# Interface mutations in a minibinder against the thioesterase PaaI

The target is hydroxyphenylacetyl-CoA thioesterase PaaI from Actinomycetes: MWADDRASAGLGIECLDVRHEDGLGAATARMPVTESMVNGHDICHGGFIFALADSAFALACNAGGSLTVAATCDISFVTAARRDDVLVAVARERTTYGRNGITDVTVTRQSDGAVIAEFRGRSRSVGAPTAARTSAPALECRPGSHRPDGDH

The starting design is a 78-residue minibinder: SYDESLKALLEKIYSLLEAQRKYGAEELSPEERRRFLRMMYRIVEEILNYTDDEEVKSMAREVIKLVEEMLREVDASS

Predicted starting complex, target first:
């Protein structure tokens, strides 16, 4: 699901980092706002911001190896995004309980850190564990993150 | 291209809807299901108003049909 999310690739959503630590997943994804994503007022259509947040959510909740799907989610749009903005989604699982999980995603504009949207997803584990989720820190992301602070 | 971006968005929404239909119903109240489905409906309806591409329109109409069918299923189970 997360590694094979072809729709995310078609939107230019790039996975920067996936981690699973202390039983909780986290992920960072990035998406440039292109001319094809904005309305006549040069404002990014909320559906694309939603898609970015959902992709980061899916990466985080699948980071532990069990096939995990969205049961529901909600998004609140805080600040408009505009053409040529670069959006960064940081997803963090807050808790898991049985087959369920709750993940928060914050979408920010890379240039100034403005909060673009807040997203909460509820997930459900529906499959048998895979080896990749139980052992791998980064599932289909490149090593090394594209974090603003640059670690090299 | 922007038409490819809209197609990719619609594919993601469609996959999310199918996964929730198959896996999520046991854990959600009817109210939670309706809220999610209405959010999806609004997003896809805006795409229909945004595009002139007939393939994108056709895809969006298929997704709306799925959302409407899922809403009827929620209502029938209440």
């Amino acid at each position: 699901m997360w590694a094979d999310d072809r729709a995310s690739a078609g939107l230019g959503i790039e996975c920067l980092d996936v981690r699973h630590e202390d039983g909780l997943g986290a992920a960072t994804a990035r998406m440039p706002v292109t001319e094809s994503m904005v309305n006549g007022h040069d404002i990014c259509h909320g559906g694309f911001i939603f898609a970015l947040a959902d992709s980061a959510f899916a990466l985080a909740c699948n980071a532990g190896g069990s096939l995990t799907v969205a049961a529901t989610c909600d998004i609140s749009f805080v600040t408009a995004a505009r053409r040529d903005d670069v959006l960064v989604a940081v997803a963090r699982e807050r808790t898991t309980y049985g087959r369920n999980g709750i993940t928060d995603v914050t979408v920010t504009r890379q240039s100034d850190g403005a909060v673009i949207a807040e997203f909460r997803g509820r997930s459900r584990s529906v499959g048998a564990p895979t080896a990749a989720r139980t052992s791998a820190p980064a599932l289909e992301c490149r090593p090394g993150s594209h974090r603003p602070d640059g670690d090299h | 291209s922007y038409d490819e971006s809209l197609k990719a968005l619609l594919e993601k929404i469609y996959s999310l809807l199918e996964a929730q239909r198959k896996y999520g119903a046991e854990e959600l109240s009817p109210e939670e299901r309706r809220r999610f489905l209405r959010m999806m409906y609004r997003i896809v309806e805006e795409i229909l108003n945004y595009t002139d591409d007939e393939e994108v329109k056709s895809m969006a109409r298929e997704v709306i049909k799925l959302v409407e069918e899922m809403l009827r299923e929620v209502d029938a189970s209440s």

The site combines a nonpolar patch (target L11, G47, F48, F50 and A51), a polar rim (target S36, H45, D54 and S55), and strands bearing target V69 to I75, R122 and R124. The binder covers it with two helices and their connecting loop. All structures and binding effects here are computed, not measured.

Each candidate is built on and compared with the template, the best design so far. Residues belong to the binder unless marked as the target's.

## Helix 1 and the connecting loop

For binding to the target, S5W/L9T/Y23I/E27W is predicted to be very harmful. The smaller T9 and I23 lose most of the packing at their positions. Both tryptophans find contacts, but at the cost of a hydrogen bond to target S36 and a salt bridge to target R124.

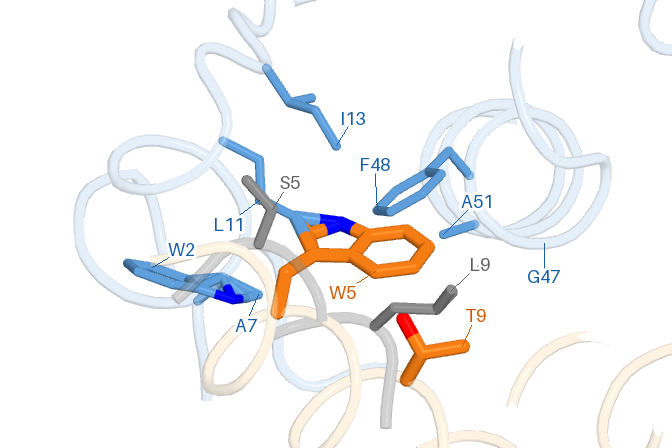
S5W and L9T near target L11, G47, F48 and A51, with old side chains gray, new ones orange and target residues blue. Only one of the repeated predictions is pictured each time, with dashes for its possible hydrogen bonds; some don't hold up in repeat predictions, and the text doesn't count them.

L9F/E46G is classed as affinity-reducing in the prediction. F9 trades leucine's contact with target F48 for target L11 and A51, while G46 all but leaves target H45. Either loss could contribute.

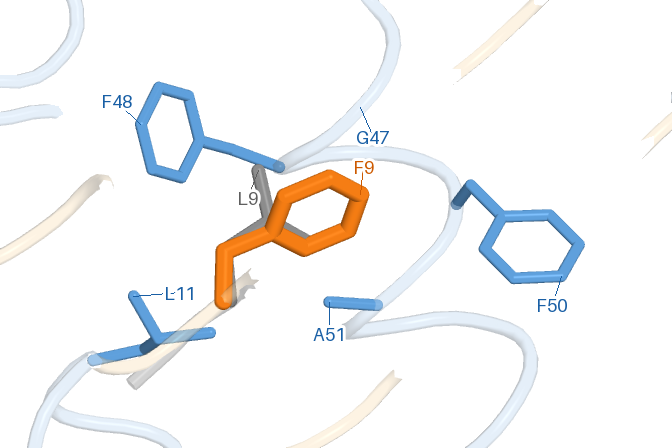
L9F among target L11, G47, F48 and A51.

In this binder, L16R/E27V/L28E/E46K is not expected to alter binding appreciably. R16 forms a salt bridge to target D54 and E28 a hydrogen bond to target T72, perhaps offsetting the polar links lost at target R124 and H45. The starting design remains the template.

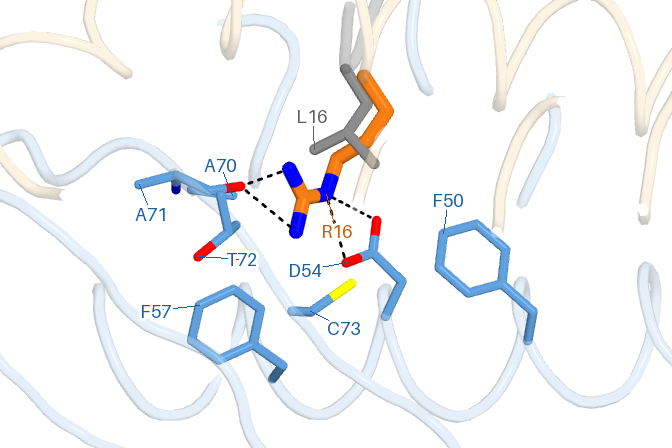
L16R beside target F50, D54, A70 and A71.

Y2R/F36H is predicted to benefit binding and becomes the template. R2 rests against target S36, as tyrosine does. H36 keeps a ring on target T72 and adds a hydrogen bond to the backbone of target C73, which phenylalanine's side chain cannot make. That bond may explain the gain, though neither mutation is tested alone.

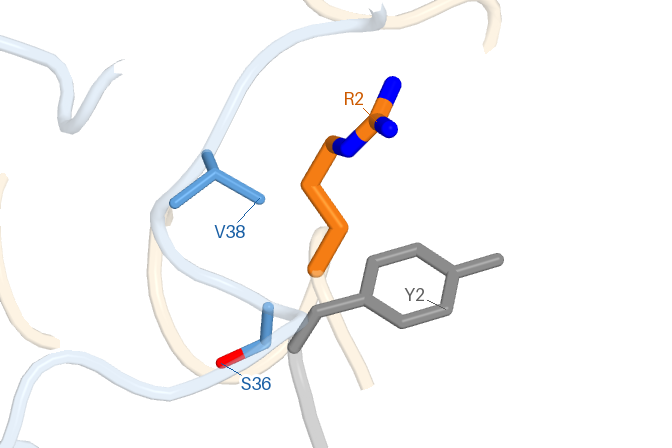
Y2R beside target S36 and V38.

The computed result places S5T/L10R/S15R/Q20Y in the affinity-reducing class. T5 gains packing but loses the hydrogen bond to target S36, and the bulkier Y20 gives up most of glutamine's contact with target A70 and A71. Neither new arginine finds a lasting partner.

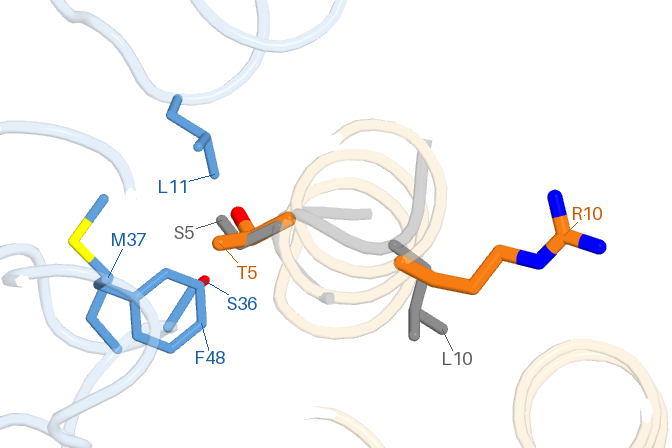
S5T and L10R with target L11, S36, M37 and F48.

## The central patch and its rim

L9D/E46M sharply reduces predicted binding. No reliable pose emerges, so the new contacts are unknown. L9 lies against target G47 and F48, where burying a carboxylate would probably be costly.

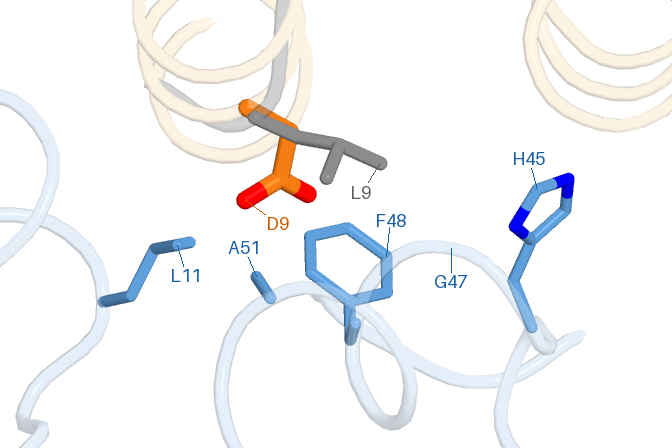
L9D laid onto the template's pose, near target G47 and F48.

L9F/L28D is also modelled as very harmful to binding. F9 again misses target F48. D28 forms a salt bridge to target R122 but abandons leucine's packing on target A71 and T72, suggesting that one charge pair cannot repay the combined losses.

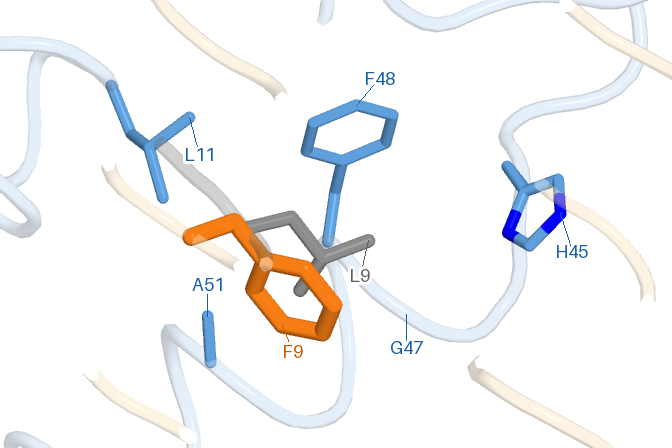
L9F near target G47, F48 and A51.

A8Q/L16H is classed as neutral for predicted affinity and is not retained. Q8 extends alanine's contacts to target G10, while H16 stays on target F50 and hydrogen-bonds to target D54. Polar groups pay to shed water, which may cancel these gains.

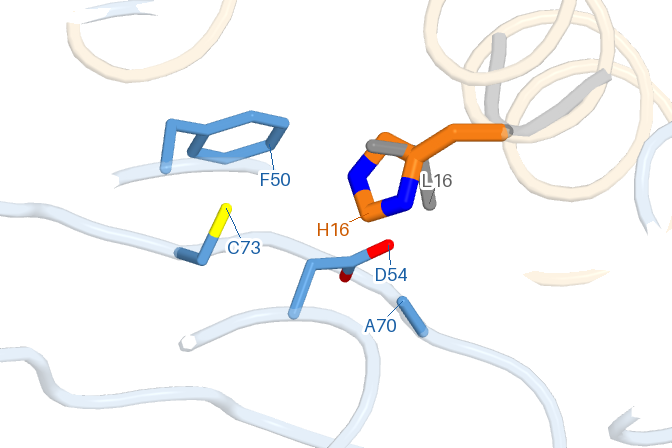
L16H beside target F50 and D54.

In this binder, E32Q/Y50I is expected to reduce binding. Uncharged Q32 loses the salt bridge to target R122 and finds no replacement. I50 keeps contact with target H45 but lacks tyrosine's reach to target N39.

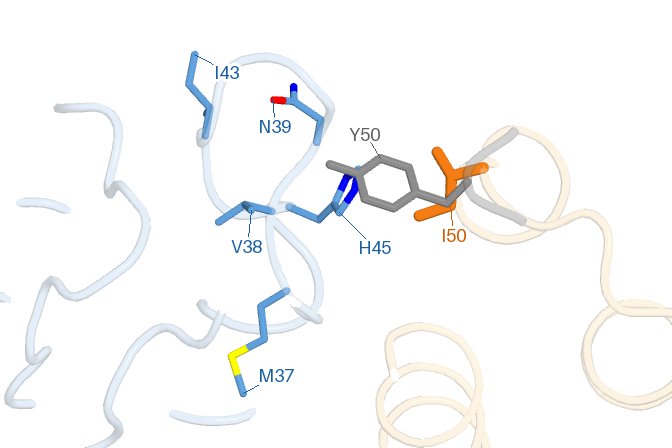
Y50I near target V38, N39 and H45.

For binding to the target, L9Q/E46H is predicted to be very harmful. The pose is too uncertain to assign contacts. Since glutamine is neutral, the result suggests that polarity at position 9, even without charge, suits target G47 and F48 poorly, although E46H may contribute.

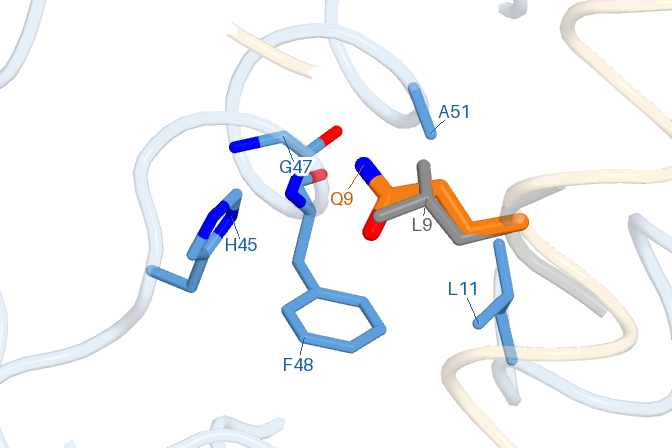
L9Q laid onto the template's pose, near target G47 and F48.

K12W/Y23W is computed to be strongly affinity-reducing. W12 replaces lysine's salt bridge to target D54 and hydrogen bond to target S55 with packing alone. W23 keeps tyrosine's partners and adds target L67, but the pose shifts, possibly to accommodate the larger rings.

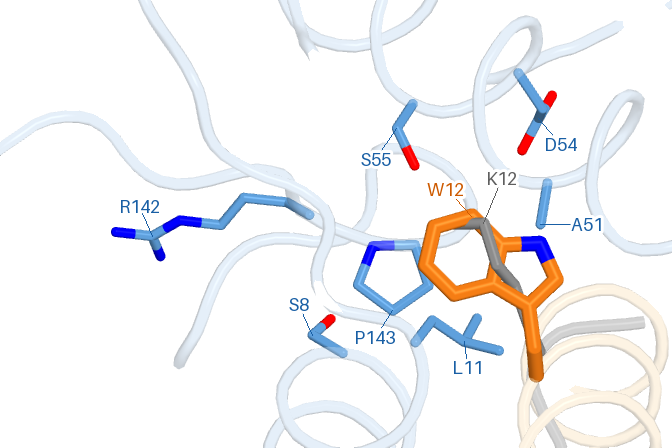
K12W among target L11, A51, D54 and S55.

A8F/Q20F/E27H/E46T reduces modelled binding. F8 adds contact with target G10, and T46 hydrogen-bonds to target H45. However, F20 only grazes target A70 and A71, and H27 loses glutamate's hydrogen bond to target N100 and salt bridge to target R124. These losses along the strands plausibly dominate.

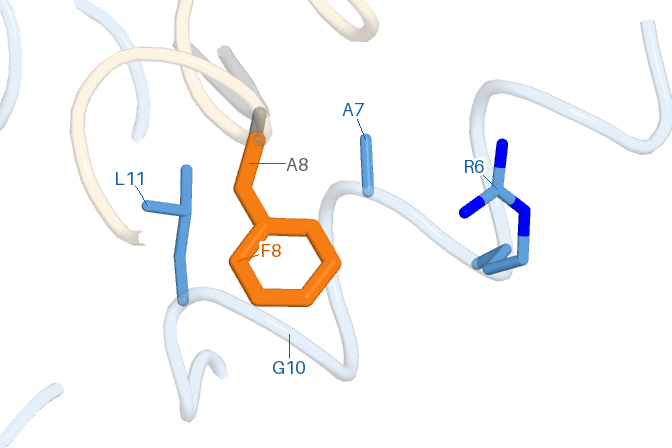
A8F beside target A7, G10 and L11.

## The flanks of the site and helix 2

S5V/Y14I/L28W/R33T is predicted to be inconsequential for binding, and the template stands. V5 exchanges the hydrogen bond to target S36 for packing, and W28 still covers target A71 and T72. Positions 14 and 33 make little or no contact before or after.

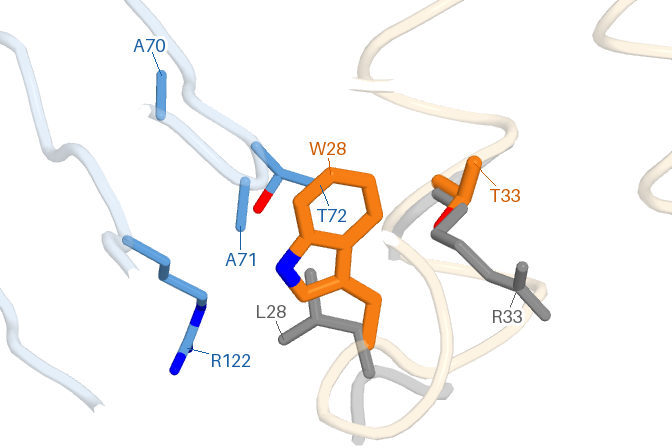
L28W and R33T near target A71, T72 and R122.

E18V/Y50M is classed as affinity-enhancing in the prediction and becomes the template. Position 18 has no stable target contact in either form, and M50 keeps target H45 while losing target N39. The contacts do not explain this gain.

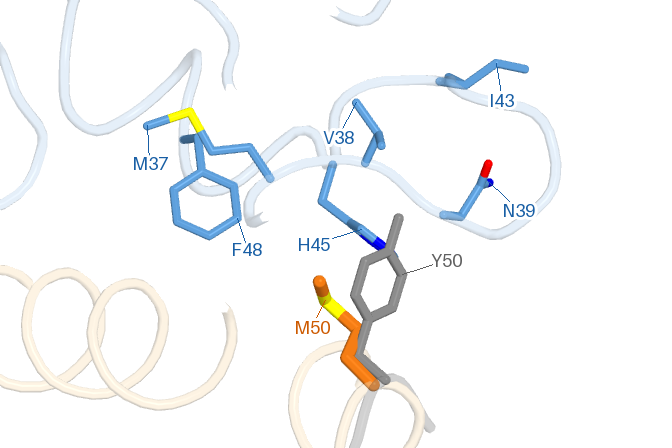
Y50M near target N39, H45 and F48.

In this binder, S5L/S15R/L28V/M39L boosts predicted binding, and all four mutations are carried forward. L5 gives up serine's hydrogen bond but spans target L11, S36, M37 and F48, a largely nonpolar surface that should suit leucine. R15 now reaches target A3, and R2 gains hydrogen bonds to target S36. V28 preserves packing on target A71 and T72, whereas L39 retains only target I75 from methionine's broader footprint. No single mutation can be credited.

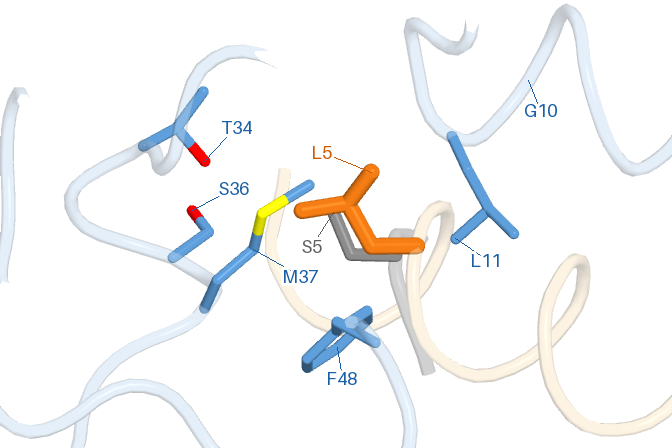
S5L among target L11, S36, M37 and F48.

L39V/I43A is expected to be very harmful to binding. Both side chains shorten: V39 scarcely reaches target I75, and A43 loses target F50 and most contact with target G47. The pair probably leaves a gap beneath helix 2.

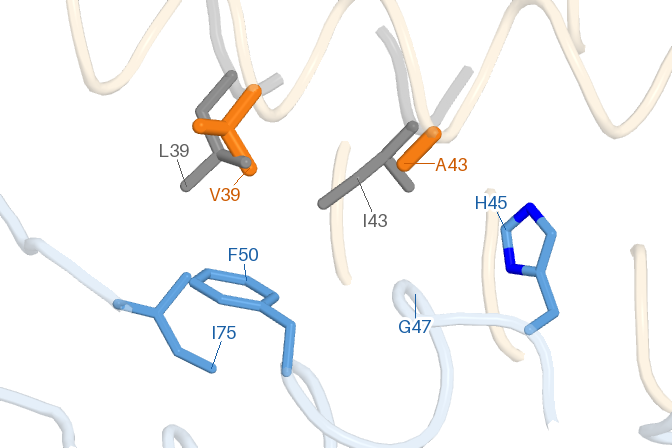
I43A and L39V near target G47, F50 and I75.

R2L/L5S is computed to be affinity-reducing. L2 loses arginine's hydrogen bonds to target S36 and V38, and the restored S5 touches only target F48. This supports a role for the start of helix 1 without separating the two positions.

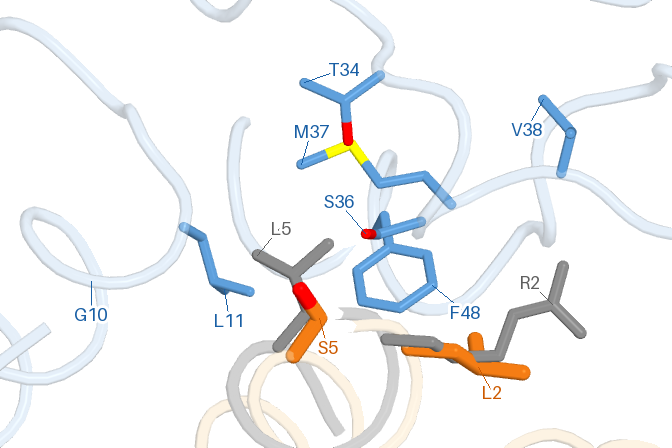
L5S and R2L near target L11, S36, V38 and F48.

L16E/E46T leaves predicted binding essentially unchanged and is not adopted. E16 loses packing on target F50 and sits near the like charge of target D54, while position 46 stays marginal at target H45. Why this carries no clear penalty is not evident from the contacts.

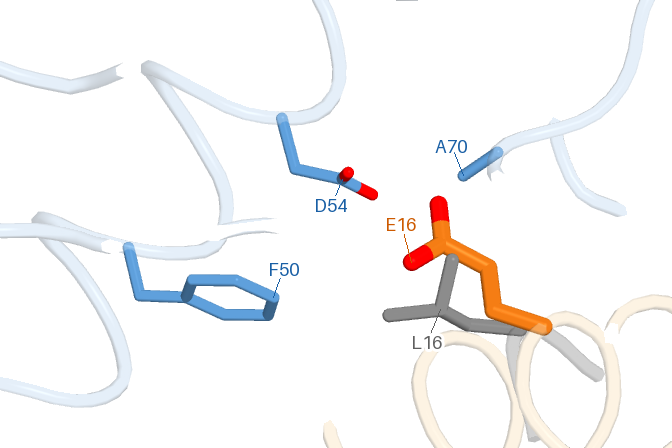
L16E beside target F50, D54 and A70.

## The whole interface

The best design carries Y2R/S5L/S15R/E18V/L28V/F36H/M39L/Y50M. Its interface is modelled with confidence, and its predicted binding is far better than that of the starting design.

Its sequence is: SRDELLKALLEKIYRLLVAQRKYGAEEVSPEERRRHLRLMYRIVEEILNMTDDEEVKSMAREVIKLVEEMLREVDASS

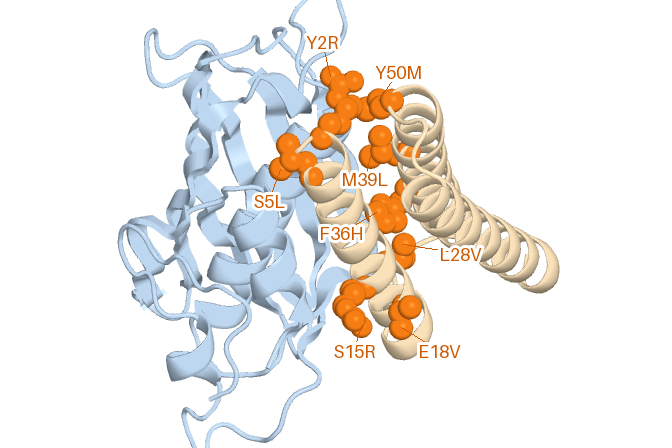
The final complex, with the target pale blue, the binder pale orange and side chains that differ from the start as orange spheres.

The predictions favor an aliphatic core: L5 and L9 around target F48, M40 and I43 on target F50, and L39 reaching target I75. Around it, they favor polar groups with specific partners: R2 at the backbone of target S36 and V38, K12 at target D54 and S55, E32 at target R122, and H36 at the backbone of target C73. Q20, Y23 and V28 cover the strands, and M50 lies on target H45 and F48. Position 16 appears permissive, accepting arginine, histidine or glutamate without net change.

Because mutations always come in groups, these preferences are inferences. The most consistent is to keep leucine at position 9, since every candidate with an aromatic, polar or charged replacement fares worse. The predictions also disfavor shortening positions 39 and 43 together, placing an aromatic ring at position 20, and removing the charge at position 12 or 32.